A lone leucine, set among glutamates and alanines on a helical surface, marked the site where this nanobody met its target, an EthD family reductase from Streptomyces. The structures and binding effects described here may be plausible, but all were computed and none measured.

The target's sequence was: MHRIVVEYFGPADPDAFDARYRDEHVALVRAIPGLVDFHLSHPRGLRGVTPYLVAEMSFADEDAVATALRSAELAEAREHAAGFEVASTALYTSSPRQP

The starting nanobody, numbered sequentially along its chain, was: QVQLQESGGGLVQAGGSLRLSCAASGTDLSTFFNGWYRQAPGKERELVAGITKYGRTFYADSVKSRFTISRDNAKNTVYLQMNSLKPEDTAVYYCAAFSVGSAADRYWGQGTQVTVSS

That leucine, the target's Leu28, lay against the binder's Phe33 in CDR1 and Phe98 and Val100 in CDR3. CDR2 reached toward the target's Arg30 and Glu73, while the framework held its Asp23. Throughout, substituted residues are the binder's, and the partners they touched are the target's.

The first design had leucine in place of Tyr54, which rested on Ala72, and alanine in place of Arg106, which formed a salt bridge with Glu24 but lay near Arg20. Predicted binding was unchanged, so the start remained the running best. Leu54 made no lasting contact, Ala106 only grazed Glu24, and the binder's Lys53 gained a bridge to Glu76. Losing an attraction and a repulsion together may have evened out.

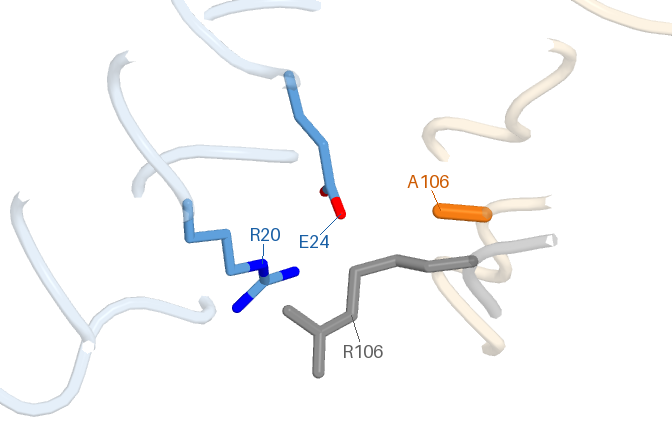
Alanine (orange) in place of Arg106 (gray), with the target's Arg20 and Glu24 (blue). Throughout, dashed lines are the polar contacts of just the one model drawn; the discussion ignores those that don't recur across predictions.

Within CDR3 came arginine in place of Gly101, which brushed Glu79, and proline in place of Ala104, which had no regular partner. This design was predicted to bind about as well as the start. Arg101 still only brushed Glu79 and Pro104 stayed free, suggesting that a nearby opposite charge was not enough to make a salt bridge.

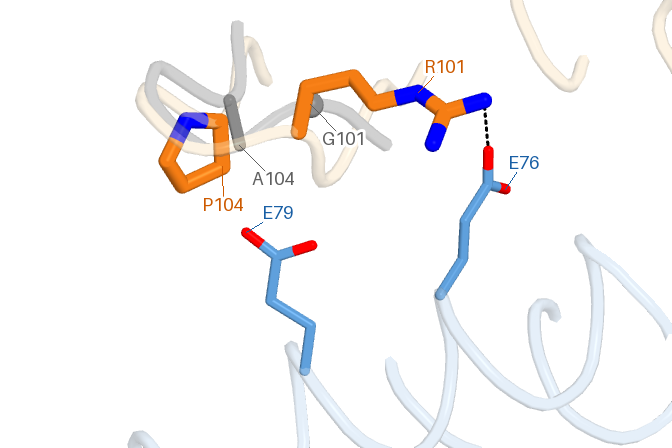
Arginine and proline in place of Gly101 and Ala104, near the target's Glu76 and Glu79, with the old binder overlaid on the new pose.

Next came aspartate in place of Phe58, which covered Ala27, Arg30 and Ala31, and proline in place of Val100, which touched Leu28, Glu76, Glu79 and His80. Predicted binding held level. Asp58 formed a salt bridge with Arg30, and Pro100 kept Leu28 and Glu76 while making a backbone hydrogen bond with His80. The new polar bonds perhaps just repaid the lost packing.

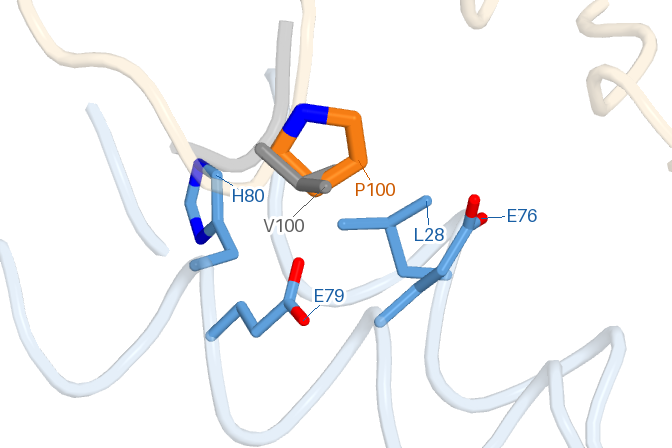
Proline in place of Val100, with the target's Leu28, Glu76, Glu79 and His80.

The same contacts were at stake with lysine in place of Phe58 and histidine in place of Val100. The design was predicted to bind far worse, and could not be placed reliably on the target. Lysine may have been repelled by Arg30, or the histidine ring may have fitted poorly.

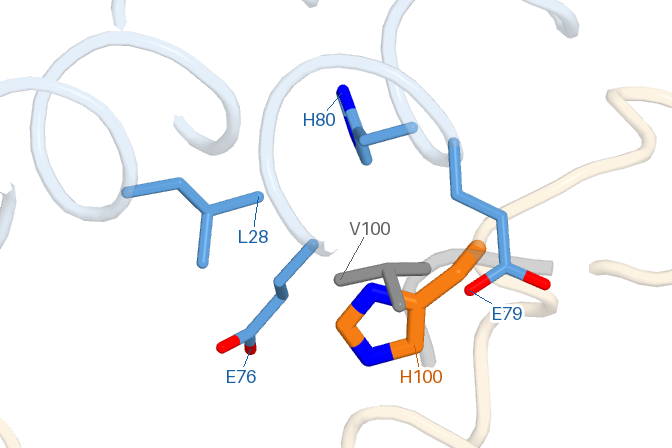
Histidine in place of Val100, with the target's Leu28, Glu76, Glu79 and His80.

Another design combined asparagine in place of Tyr54, on Ala72; leucine in place of Gly101, beside Glu79; and lysine in place of Arg56, which hydrogen-bonded to the Ala31 backbone and touched Pro33 and Glu73. Predicted binding was reduced. The modelled complex was too uncertain for its contacts to explain why.

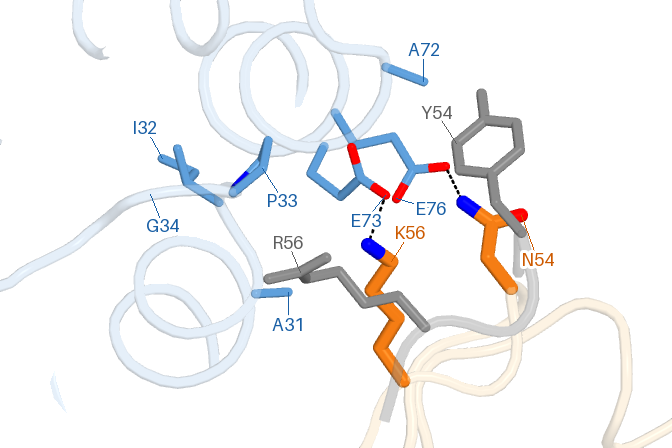
Lysine and asparagine in place of Arg56 and Tyr54, with the target's Ala31, Pro33, Ala72 and Glu73.

Glycine then went in place of Phe33, which lay on Ala27 and Leu28, and of Ser99 and Ala104, neither in steady contact. Predicted binding was greatly reduced, and no dependable arrangement emerged. Stripping away a contacting side chain and loosening two loops were both plausible causes.

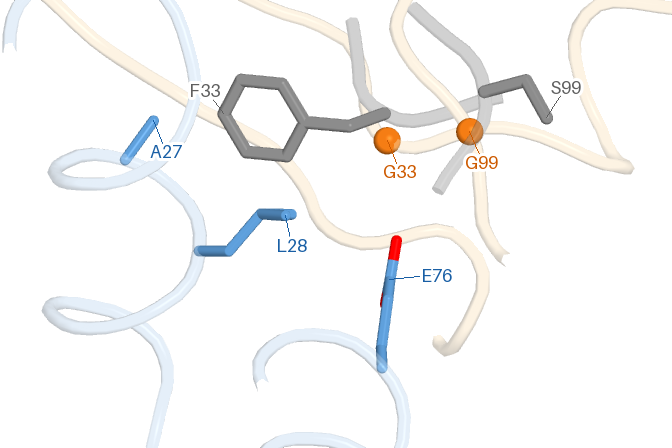
Glycines in place of Phe33 and Ser99, with the target's Ala27, Leu28 and Glu76.

The next design put leucine in place of both Phe33, on Ala27 and Leu28, and Tyr54, on Ala72, with glutamate in place of Val100, on Leu28 and the helix carrying Glu76. It was predicted to bind much like the start. Leu33 kept both partners, suggesting that no aromatic ring was needed there, while Leu54 came free. Glu100 touched only the like-charged Glu76, and the contacts did not explain why this was tolerated.

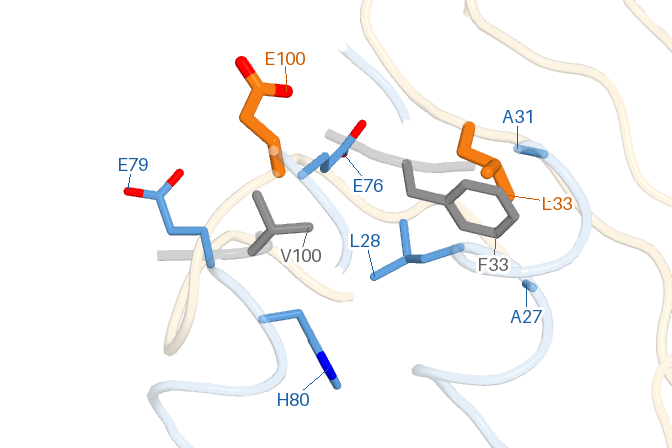
Glutamate and leucine in place of Val100 and Phe33, with the target's Ala27, Leu28 and Glu76.

Arginine in place of Tyr54, on Ala72, was tried with methionine in place of both Phe98, on Glu24 and Leu28, and Val100, also on Leu28. Predicted binding was again unchanged. Arg54 skimmed the surface, Met98 kept Glu24, and Met100 kept Leu28 and Glu76. Being hydrophobic and flexible, methionine probably preserved enough packing.

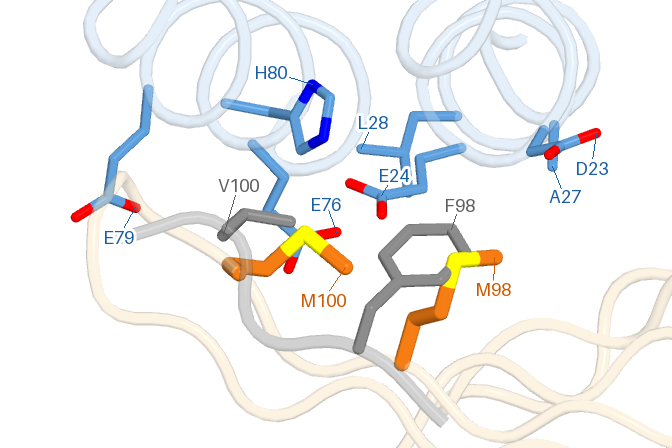
Methionines in place of Val100 and Phe98, with the target's Glu24, Leu28 and Glu76.

In CDR2 came leucine in place of Tyr54, on Ala72; lysine in place of Arg56, on Ala31, Pro33 and Glu73; and asparagine in place of Phe58, on Ala27, Arg30 and Ala31. This design was predicted to bind better and became the running best. Leu54 now lay against Ala72 and Glu73, Lys56 formed a salt bridge with Glu73, and Asn58 hydrogen-bonded to the Ala27 backbone. These bonds apparently outweighed packing lost elsewhere, though no substitution could be credited alone.

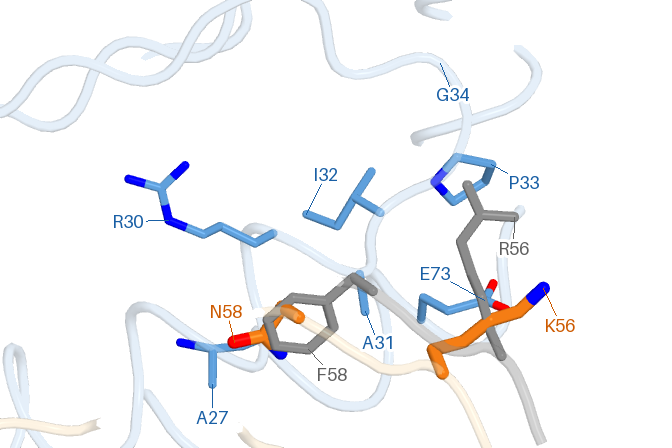
Lysine and asparagine in place of Arg56 and Phe58, with the target's Ala27, Arg30, Ala31 and Glu73.

On that background, glycine went in place of Lys53, which leaned on Glu76, and of Ala103, which grazed Arg20. Predicted binding was reduced. Gly53 scarcely reached Glu76, Gly103 had no partner, and the binder's Glu44 lost a salt bridge with Arg22. Removing a positive charge beside Glu76 was a likely contributor.

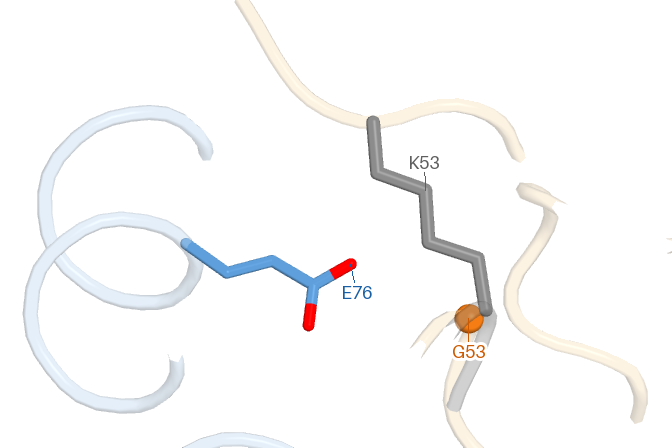
Glycine in place of Lys53, with the target's Glu76.

Then came tryptophan in place of Lys56, which bridged to Glu73; phenylalanine in place of Asn58, which bonded to Ala27; and lysine in place of Phe98, which touched Glu24. The result was predicted to bind far worse, with no trustworthy placement. It probably gave up both CDR2 bonds while putting a charge near hydrophobic Leu28.

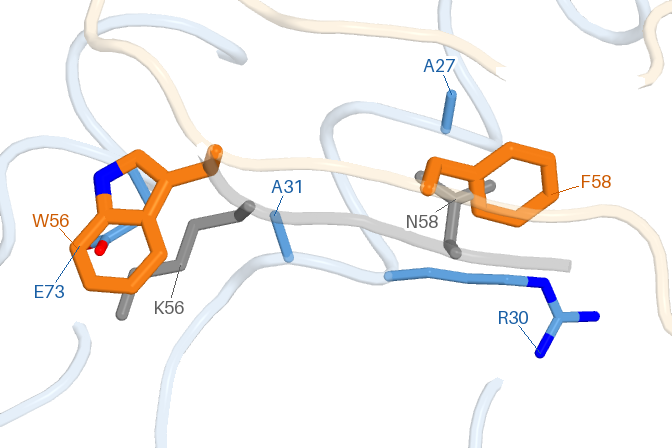
Phenylalanine and tryptophan in place of Asn58 and Lys56, with the target's Ala27, Arg30, Ala31 and Glu73.

Threonine in place of Phe33, by now touching only Ala27, was paired with proline in place of Ala103, at the edge of Arg20. Predicted binding was greatly improved, and both were carried forward. Thr33 settled against Leu28, the binder's Leu47 gained Val26 and Ala27, and Pro103 still only grazed Arg20. The smaller side chain may have let the surfaces close together, and proline may have steadied CDR3.

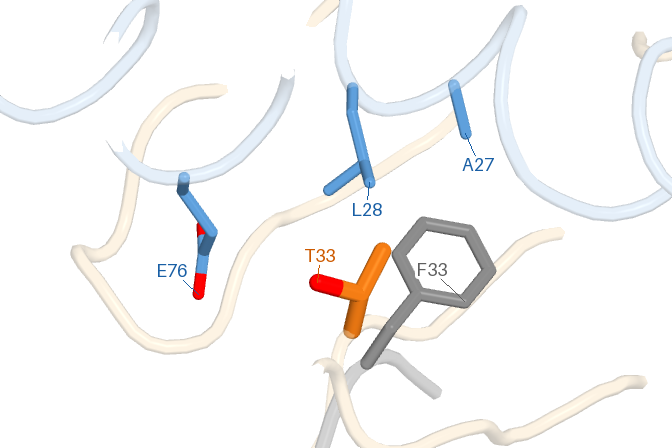
Threonine in place of Phe33, with the target's Ala27, Leu28 and Glu76.

The new running best received tyrosine in place of Lys53, which bridged to Glu76, and glutamate in place of Asn58, which bonded to the Ala27 backbone and touched Arg30. Predicted binding was sharply reduced, leaving the geometry uncertain. Tyrosine lacks a positive charge, and glutamate cannot donate a hydrogen bond to a backbone carbonyl, so both links were probably lost.

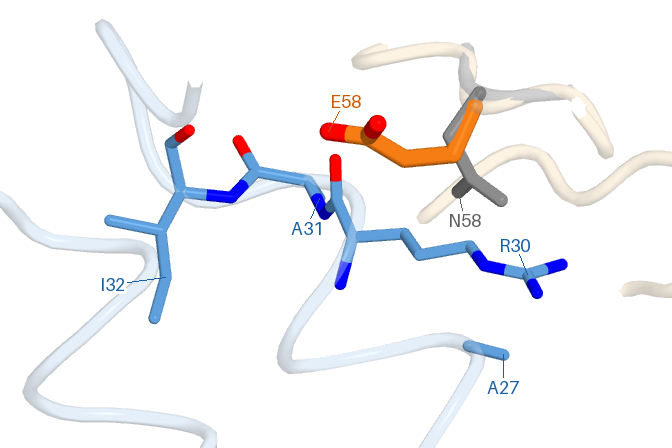
Glutamate in place of Asn58, overlaid on the earlier pose, with the target's Ala27, Arg30 and Ala31.

Arginine in place of Leu54, on Ala72 and Glu73, came with glutamine in place of Phe98, on Glu24, Ala27 and Leu28. This design was predicted to bind far worse and found no convincing position. Since arginine at 54 had been tolerated in an earlier setting, suspicion fell more on losing the hydrophobic side chain at 98.

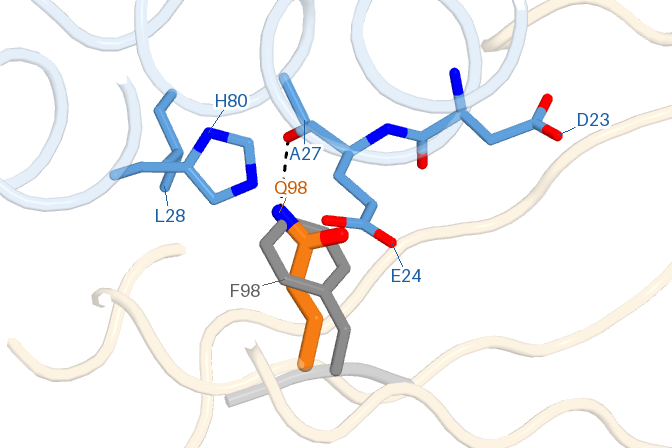
Glutamine in place of Phe98, with the target's Glu24, Ala27 and Leu28.

Lysine in place of Phe32, which had no consistent partner, accompanied arginine in place of Lys56, which now merely rested on Glu73. Predicted binding was improved, making this the running best. Arg56 formed a salt bridge with Glu73 and touched Ala31, while Lys32 stayed off the target. Arginine's longer reach seemed the likelier cause, although added positive charge near an acidic surface could also have helped.

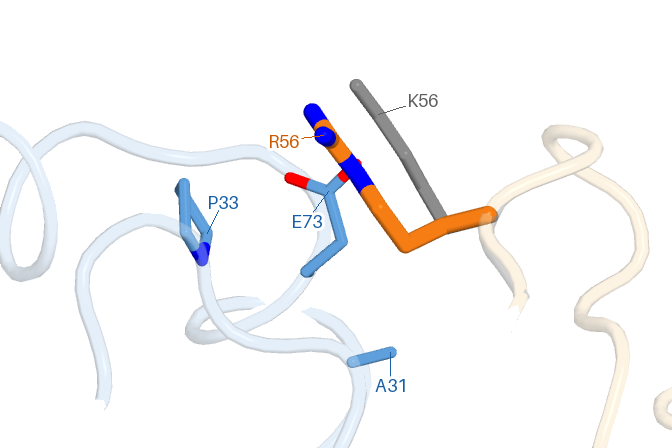
Arginine in place of Lys56, with the target's Ala31, Pro33 and Glu73.

Arginine then went in place of both Lys53, paired with Glu76, and Asn58, on Ala27 and Arg30, with methionine in place of Phe98, on Glu24 and Leu28. Predicted binding was greatly reduced, and no contacts could be read reliably. Methionine had been tolerated before, so a long, positive side chain beside the target's Arg30 was a plausible culprit.

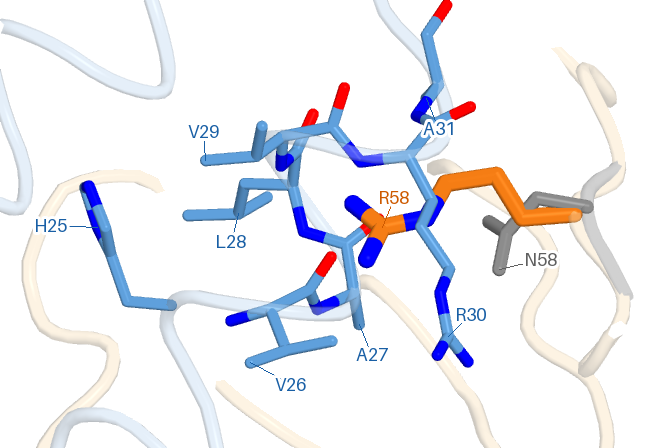
Arginine in place of Asn58, overlaid on the earlier pose, with the target's Ala27, Arg30 and Ala31.

The best design overall carried Lys32, Thr33, Leu54, Asn58 and Pro103, with the original Arg56 restored. Its interface was modelled with confidence, and it was predicted to bind far better than the start.

Its sequence was: QVQLQESGGGLVQAGGSLRLSCAASGTDLSTKTNGWYRQAPGKERELVAGITKLGRTNYADSVKSRFTISRDNAKNTVYLQMNSLKPEDTAVYYCAAFSVGSPADRYWGQGTQVTVSS

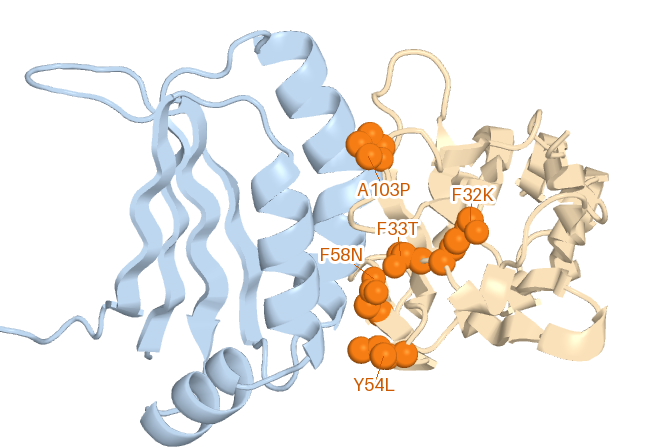
The final complex, with the target pale blue, the binder pale orange and the changed side chains as orange spheres.

What the predictions favored was a hydrophobic center with well-matched polar edges. Around the target's Leu28, that meant a compact threonine at binder position 33 and nonpolar Phe98 and Val100, the latter position fairly forgiving. In CDR2, it meant positive Lys53 and Arg56 facing the target's Glu76 and Glu73, Leu54 on Ala72, and a short hydrogen-bond donor, Asn58, at the Ala27 backbone. The binder's Tyr37, Arg45 and Trp108 held Asp23, its Arg106 paired with Glu24, and Pro103 possibly stiffened CDR3.

Because substitutions always came in groups, the warnings remained inferences. The predictions disfavored designs with glycine at 33, a polar or charged residue at 98, a long charged side chain at 58, or a replacement for Lys53.